The target was phosphosulfolactate synthase from Paenibacillus.

Target sequence: MSFTDNQVGCWPSQLIDPSGIRTAKPRTTGMTMVMDKGMGMSEFTDMLELAHEHIDVIKLGFGTSAVTPLSLLSTKLETAARHDVIVIPGGTFLEIAVAQGMVDAFFHMMRETGFTGIEVSDGTITLTREERNALIRRASEEGLLVCTEYGKKDNSTPFVLSDIVETFAEDLAHGAEWMTLEGRESGVGVGVYDCSGSCDTSMVNRIVSAVHTPSRLMWEAPHKEQQVEILRTVGLQANIGNVSPHDIIAFEALRRGLRSDTMSAMVQSHYMI

Starting minibinder: MSELQLKYFAARVIDDNGGDFYGSLSQREQREFVEDVLDRLARRLERRGLDSDDLTKAQVYAIREVVLDSL

Structure prediction before any mutation:
Amino acid sequence: MSFTDNQVGCWPSQLIDPSGIRTAKPRTTGMTMVMDKGMGMSEFTDMLELAHEHIDVIKLGFGTSAVTPLSLLSTKLETAARHDVIVIPGGTFLEIAVAQGMVDAFFHMMRETGFTGIEVSDGTITLTREERNALIRRASEEGLLVCTEYGKKDNSTPFVLSDIVETFAEDLAHGAEWMTLEGRESGVGVGVYDCSGSCDTSMVNRIVSAVHTPSRLMWEAPHKEQQVEILRTVGLQANIGNVSPHDIIAFEALRRGLRSDTMSAMVQSHYMI
Amino acid sequence: MSELQLKYFAARVIDDNGGDFYGSLSQREQREFVEDVLDRLARRLERRGLDSDDLTKAQVYAIREVVLDSL
């Protein structure tokens, strides 16, 4: 075999990655964030053994860290770290801590548990720009890898392009590594998705064109059709959040052009109908 | 700071500094590129409350190894 990979028993590199652009971890583009809403340790370990090469971030959904046994939480963090996977608590948990005046205790427990990353968001509470910026700085000074989330969780607050651009610039300036655009776990009636879950690709394109570094956006896209639309609109290296643990392999195949939805970009035109 | 976080920050600085072209550089240019990355990474660590002058010799070596492994 005349492949760049000389290992016997390996698929040829062009079949492993028809896109030709997939990078190894740690990734700064093409990141996949998986949503964990309460996996037991056996399922969590199986997911990582199967698919860790395709997972950059695991988000422990919402405030579920608060109701997860602490020893299990710590074991999850250690196991993910052995696979080069960052684990963050959902931003709602920090929002709850802010609303209760418990921010110092929250950061203390972040250290005690062994979290290395955090999400700063205001989807449920109201933060001024200055308060949001201060939380991002505080999280960075605590030694955490910081990401943020833009967007309200209720469907009465639409995305505003100028606010996205300003928030993105401010978040990165204060220490965030990327900003996630809210799509909820449900993927409907929020952000760039309508009540049927259909993607507003015109708004996606406007956001990408308006921000300075669109590679630092992450798109929450829990449903296959949303993942397809974001990848087709933004590119196969788009950062995608809220991928289900059961969909990771299928999503990676999608990202590489190993599924019909994205295959047409990879094949010579005379084989296409 | 964990090794995982350091790997991520190194990868980000490499990308921002044009790491895709590293293999096409001369040996002299490659050394300059590595030093530029290390300088930028040190400034990022200072913003997180670490002064590069306060790092142990082992920590400096480990940071350099992470950068080299990422190229």
């Amino acid at each position: 075999m005349s492949f760049t990979d000389n290992q016997v028993g390996c698929w040829p590199s062009q079949l492993i990655d028809p896109s030709g652009i997939r990078t190894a971890k740690p990734r700064t583009t093409g990141m996949t964030m998986v949503m964990d809403k309460g996996m037991g340790m056996s399922e969590f370990t199986d997911m990582l053994e199967l698919a860790h090469e395709h997972i950059d971030v695991i988000k422990l959904g919402f405030g579920t860290s608060a109701v997860t046994p602490l020893s299990l939480l710590s074991t999850k963090l250690e196991t993910a770290a052995r696979h080069d996977v960052i684990v963050i608590p959902g931003g709602t948990f920090l929002e709850i801590a802010v609303a209760q005046g418990m921010v110092d205790a929250f950061f203390h427990m972040m250290r005690e548990t062994g979290f290395t990353g955090i999400e700063v968001s205001d989807g449920t509470i109201t933060l001024t720009r200055e308060e949001r910026n201060a939380l991002i700085r505080r999280a960075s000074e605590e030694g955490l890898l910081v990401c943020t989330e833009y967007g309200k969780k209720d469907n009465s607050t639409p995305f505003v392009l100028s606010d996205i651009v300003e928030t993105f610039a401010e978040d990165l300036a204060h220490g965030a590594e990327w900003m996630t655009l809210e799509g909820r776990e449900s993927g409907v009636g929020v952000g760039v998705y309508d009540c049927s879950g259909s993607c507003d690709t015109s708004m996606v394109n406007r956001i990408v064109s308006a921000v300075h570094t669109p590679s630092r956006l992450m798109w929450e896209a829990p449903h296959k059709e949303q993942q397809v639309e974001i990848l087709r609109t933004v590119g196969l290296q788009a950062n995608i959040g809220n991928v289900s643990p059961h969909d990771i392999i299928a999503f990676e195949a999608l990202r590489r052009g190993l599924r019909s939805d994205t295959m047409s970009a990879m094949v010579q035109s005379h084989y296409m109908i | 700071m964990s090794e995982l976080q350091l790997k991520y920050f190194a990868a980000r600085v490499i990308d921002d500094n044009g790491g895709d072209f590293y293999g096409s550089l001369s040996q002299r240019e490659q050394r300059e590129f590595v030093e530029d990355v290390l300088d930028r990474l040190a400034r990022r660590l200072e913003r997180r409350g670490l002064d590069s002058d306060d790092l142990t010799k082992a920590q400096v070596y480990a940071i350099r190894e992470v950068v080299l492994d990422s190229l």

All structures and binding effects described here were predicted from computer-generated interfaces, not measured.

The first round, Leu4Glu, made the modelled interaction much weaker. Leu4, on the binder's first helix, had rested against the target's Asp84, Val85 and Ile86, and the variant could not be placed on the target with confidence. Glutamate probably suited this spot poorly, bringing a negative charge next to both an aspartate and a nonpolar patch.

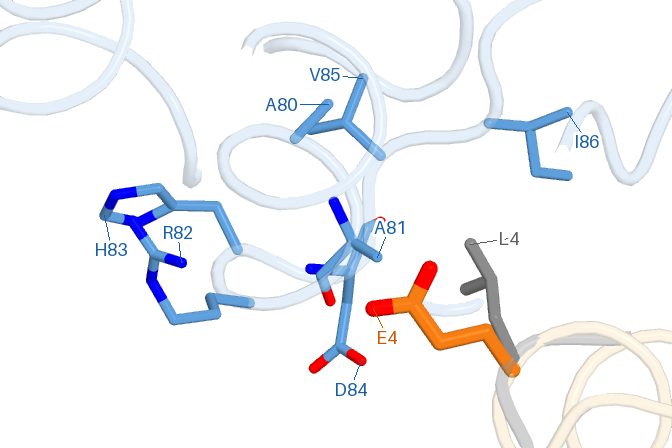
Leu4Glu, overlaid on the earlier pose near target Asp84, Val85 and Ile86, with the old side chain in gray, the new one in orange and target residues in blue. These views use one predicted model apiece and draw its polar contacts as dashes; the description keeps to bonds found in a majority of the models.

With Ala11Glu, also made on the starting design, predicted affinity decreased. The binder's small alanine had lain against target Pro26, and no reliable binding position emerged without it. A longer, charged side chain may have been hard to accommodate against the proline ring.

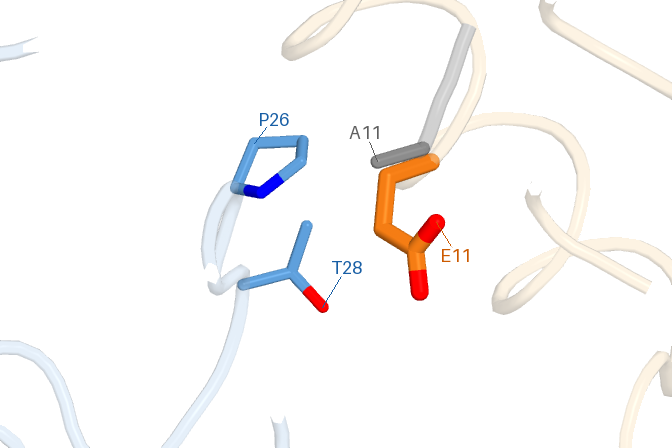
Ala11Glu beside target Pro26 and Thr28.

Gln5Val improved the modelled interface and became the template. The glutamine, on the first helix, had touched target Thr116 and hydrogen-bonded to the backbone of Thr116 and Gly143. Valine gave up those bonds but stayed against Thr116 and added contact with Leu145, suggesting that nonpolar contact was worth more here. Elsewhere, binder Arg48 met target Gly175, while binder Asp16 lost its salt bridge to Arg216.

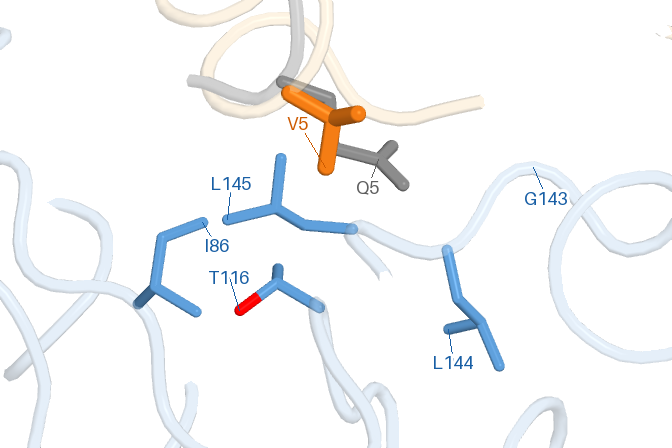
Gln5Val among target Ile86, Thr116, Gly143, Leu144 and Leu145.

Met1Asp + Val5Met + Phe9His ranked about level with the template and was not kept. Methionine at binder position 5 preserved the contacts with target Thr116 and Leu145. His9 only grazed Leu145 and Glu177, where phenylalanine had sat firmly, and Asp1 traded contact with Gly143 for a faint one with Thr116. The salt bridge from binder Asp16 to Arg216 returned, so gains and losses may have cancelled.

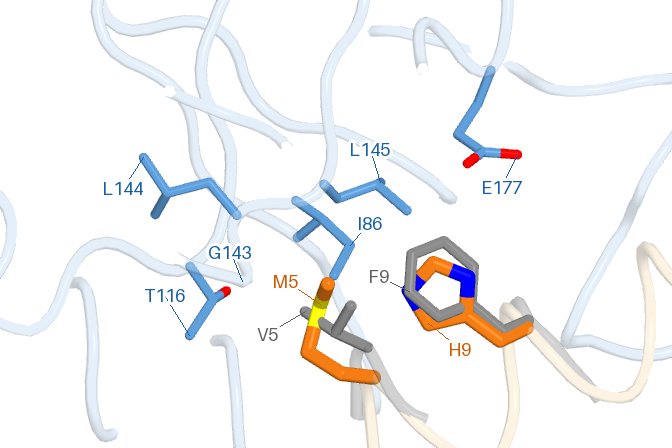
Val5Met and Phe9His near target Thr116, Leu145 and Glu177.

Val66His was predicted to be tolerated, with little net change. Histidine reached from the binder's fourth helix to target Pro26, where valine had made no steady contact, but binder Arg48 lost touch with Gly175. The template stayed as it was.

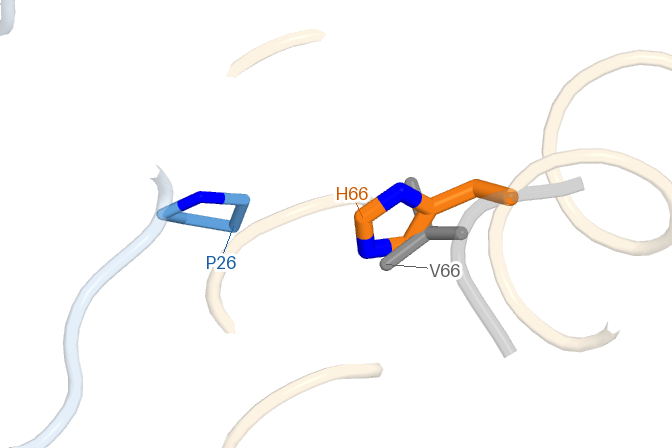
Val66His next to target Pro26.

The modelled interface deteriorated sharply with Lys7Glu + Arg12Lys + Arg44Leu. In the template, binder Lys7 formed a salt bridge with target Asp84, while Arg12 and Arg44 both paired with Glu177. Arg12 also hydrogen-bonded to the backbone of Thr28. The variant had no dependable placement. Reversing one positive charge and removing another plausibly spoiled the match to these acidic residues, although no single substitution could be blamed.

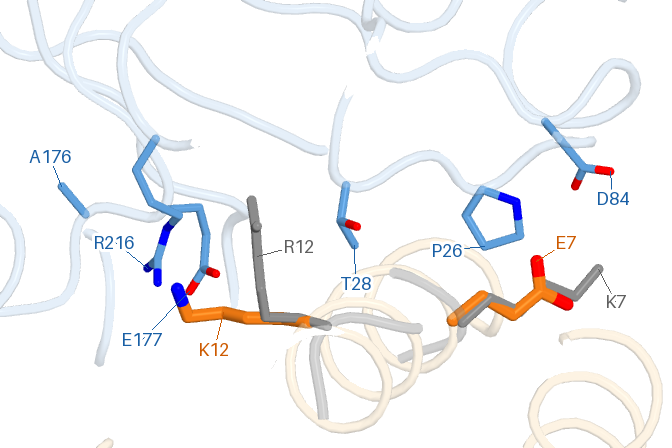
Arg12Lys and Lys7Glu, overlaid on the earlier pose near target Pro26, Thr28, Asp84, Glu177 and Arg216.

Phe33Tyr ranked better and joined Val5 in the template. Neither ring made steady contact with the target from this position on the third helix, so direct contacts did not explain the gain. The added hydroxyl may have subtly altered how the binder sat. Binder Arg12 gained a hydrogen bond to the backbone of target Glu177 and Val66 met Pro26, while Asp15 lost its hydrogen bond to Thr28.

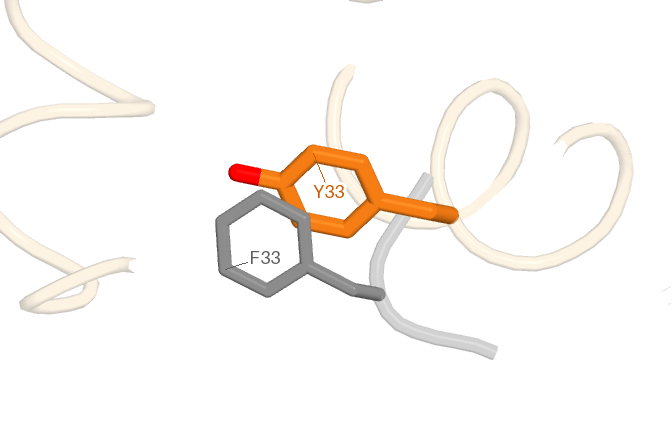
Phe33Tyr, with no target residue near enough to be drawn.

Predicted affinity fell with Lys7Ala + Arg12Gln + Val66Ile, and the set was dropped. Binder Ala7 could not replace the salt bridge to target Asp84 and only brushed Pro26. Gln12 stayed against Thr28 and hydrogen-bonded to Arg216, but lost the arginine's bonds to Glu177. Ile66 no longer held contact with Pro26. The lost charge pairs were a likely cause, though their effects were not separated.

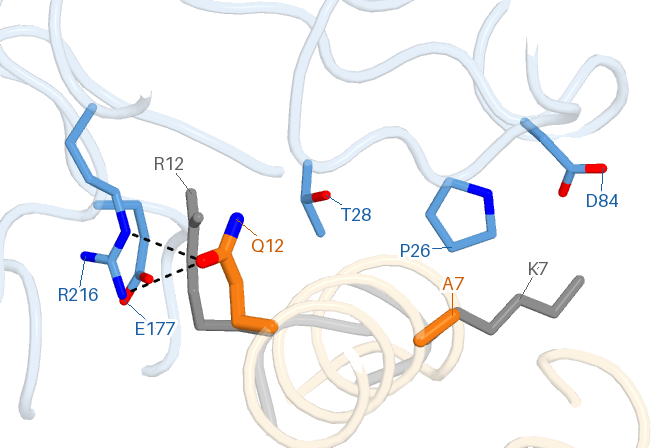
Arg12Gln and Lys7Ala near target Pro26, Thr28, Asp84, Glu177 and Arg216.

Ala42Glu left the modelled interaction essentially unchanged and was not adopted. This third-helix position made no steady target contact before or after, which probably explained why it accepted a new charge.

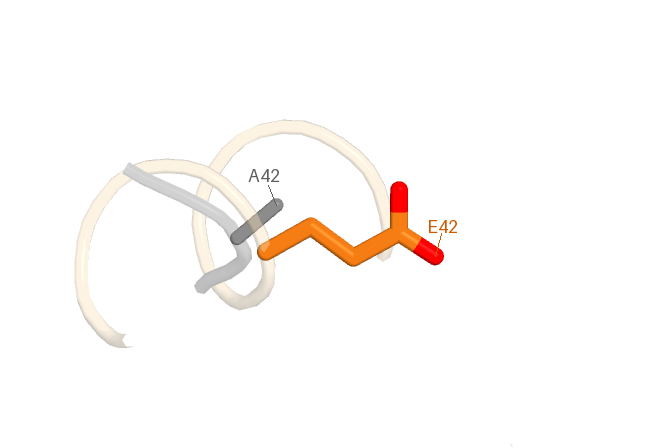
Ala42Glu, with no target residue within drawing range.

Leu4Arg + Arg12Gln + Leu50His was predicted to be damaging, so the template stood. Binder Arg4 hydrogen-bonded to the backbone of target Asp84 and still touched Ile86, but lost Val85. Gln12 made a hydrogen bond to Glu177 in place of a salt bridge. In a binder loop, His50 exchanged leucine's contact with Gly143 for a hydrogen bond to the Ser140 backbone. Binder Tyr8 also moved off Pro26 and Ile86. Taken together, the new polar bonds apparently did not repay the lost packing and charge pairing.

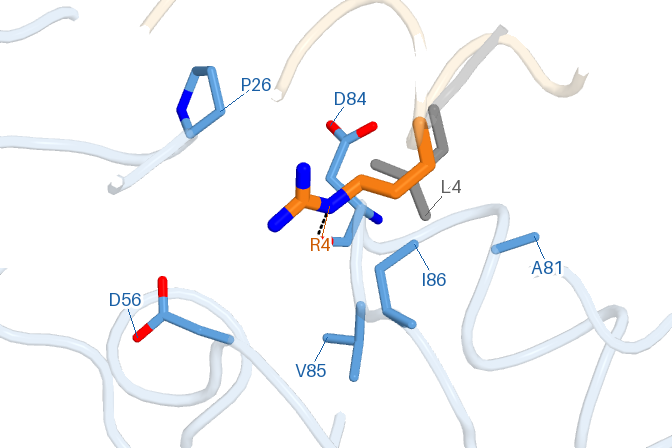
Leu4Arg near target Ala81, Asp84, Val85 and Ile86.

On its own, Lys7Ser weakened the modelled interaction and was discarded. The short, neutral serine barely reached target Pro26, and the salt bridge to Asp84 disappeared. Binder Arg12 regained a hydrogen bond to the Thr28 backbone, but that did not compensate. This round isolated position 7 and supported the inference that its long, positive side chain mattered.

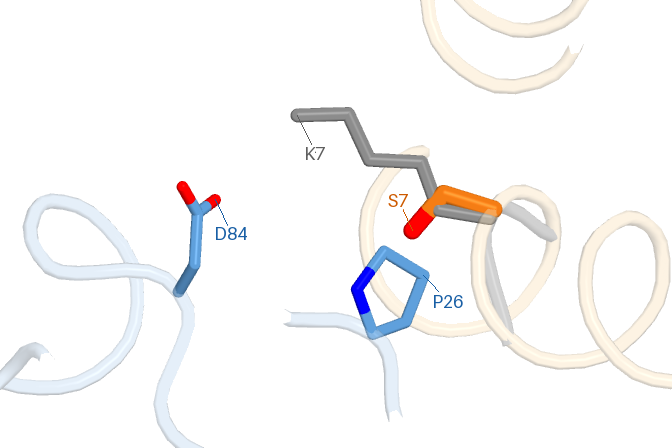
Lys7Ser near target Pro26 and Asp84.

Asp15Asn + Leu38Ala + Val66Glu made the modelled interaction much stronger, and all three entered the template. The substituted residues themselves did little at the interface. Binder Asn15 touched target Thr28 more lightly than aspartate had, position 38 remained without steady contact, and Glu66 gave up valine's contact with Pro26.

The binder as a whole shifted, however. Its Tyr8 left target Ile86 and gained Thr28 and Glu177, and its Gln27 hydrogen-bonded to the backbone of Arg22. Binder Ala11 parted from Pro26, and Arg44 from Glu177. The new seating may have produced the gain, but which substitution drove it remained unknown.

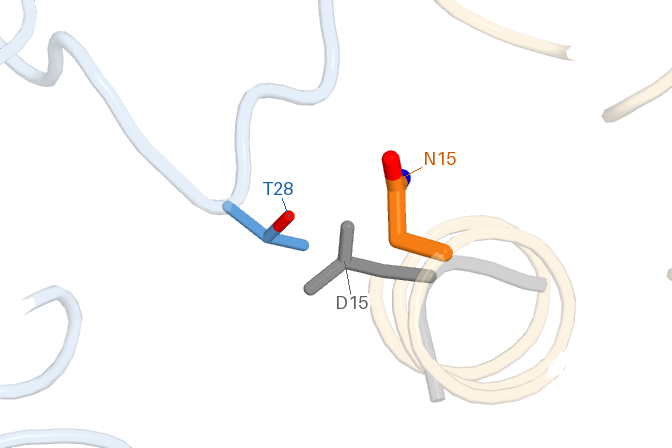
Asp15Asn beside target Thr28.

Leu4Ala caused a large decrease in predicted affinity and was not kept. The binder's alanine still touched target Asp84 but fell short of Val85 and Ile86. Since no charge was introduced, the loss pointed to a need for nonpolar bulk here.

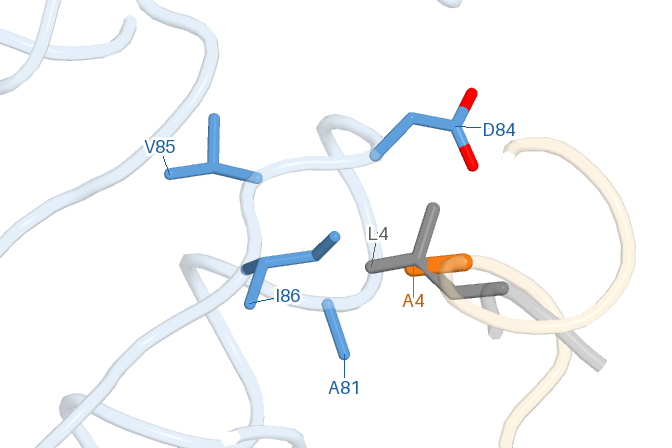
Leu4Ala near target Ala81, Asp84, Val85 and Ile86.

Leu4Phe ranked about the same as the template, which kept its leucine. The ring retained target Asp84 and Ile86 and reached Pro26 instead of Val85. A different large hydrophobic side chain could apparently do the same job.

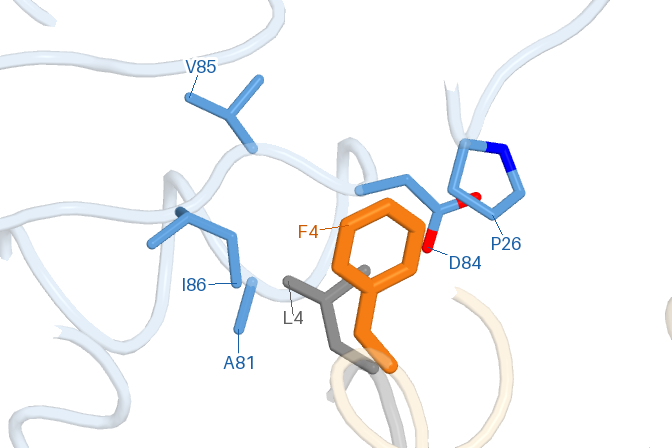
Leu4Phe near target Pro26, Ala81, Asp84, Val85 and Ile86.

The best design overall carried Gln5Val + Asp15Asn + Phe33Tyr + Leu38Ala + Val66Glu. It ranked far better than the start and had a confidently predicted interface.

Final minibinder: MSELVLKYFAARVINDNGGDFYGSLSQREQREYVEDVADRLARRLERRGLDSDDLTKAQVYAIREEVLDSL

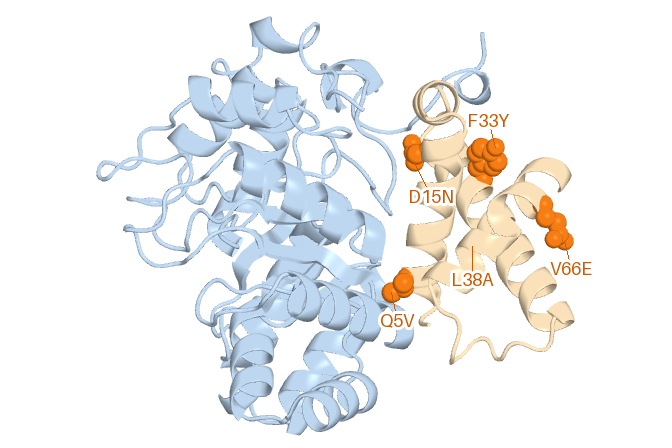
The final complex, with the target in pale blue, the binder in pale orange and side chains that differ from the start as orange spheres.

For this target, the predictions favor a first helix that combines nonpolar packing with well-placed positive charges. Binder position 4 wants leucine or phenylalanine against target Asp84 and Ile86, and position 5 a nonpolar residue such as valine against Thr116 and Leu145. Position 7 favors lysine paired with Asp84. Arginine at position 12, paired with Glu177, also looks worth keeping, although it was only replaced alongside other substitutions.

In the final model, binder Tyr8 and Phe9 covered target Leu145 and Glu177, and the third helix lay along the target's loop from Arg22 to Pro26. Binder Arg31, Asp54 and Lys57 formed salt bridges with target Glu53, Arg111 and Glu177, respectively, though those positions went untested. The predictions argue against alanine or glutamate at binder position 4, against losing the positive charge at position 7, and, at least in the starting pose, against glutamate at position 11 facing target Pro26.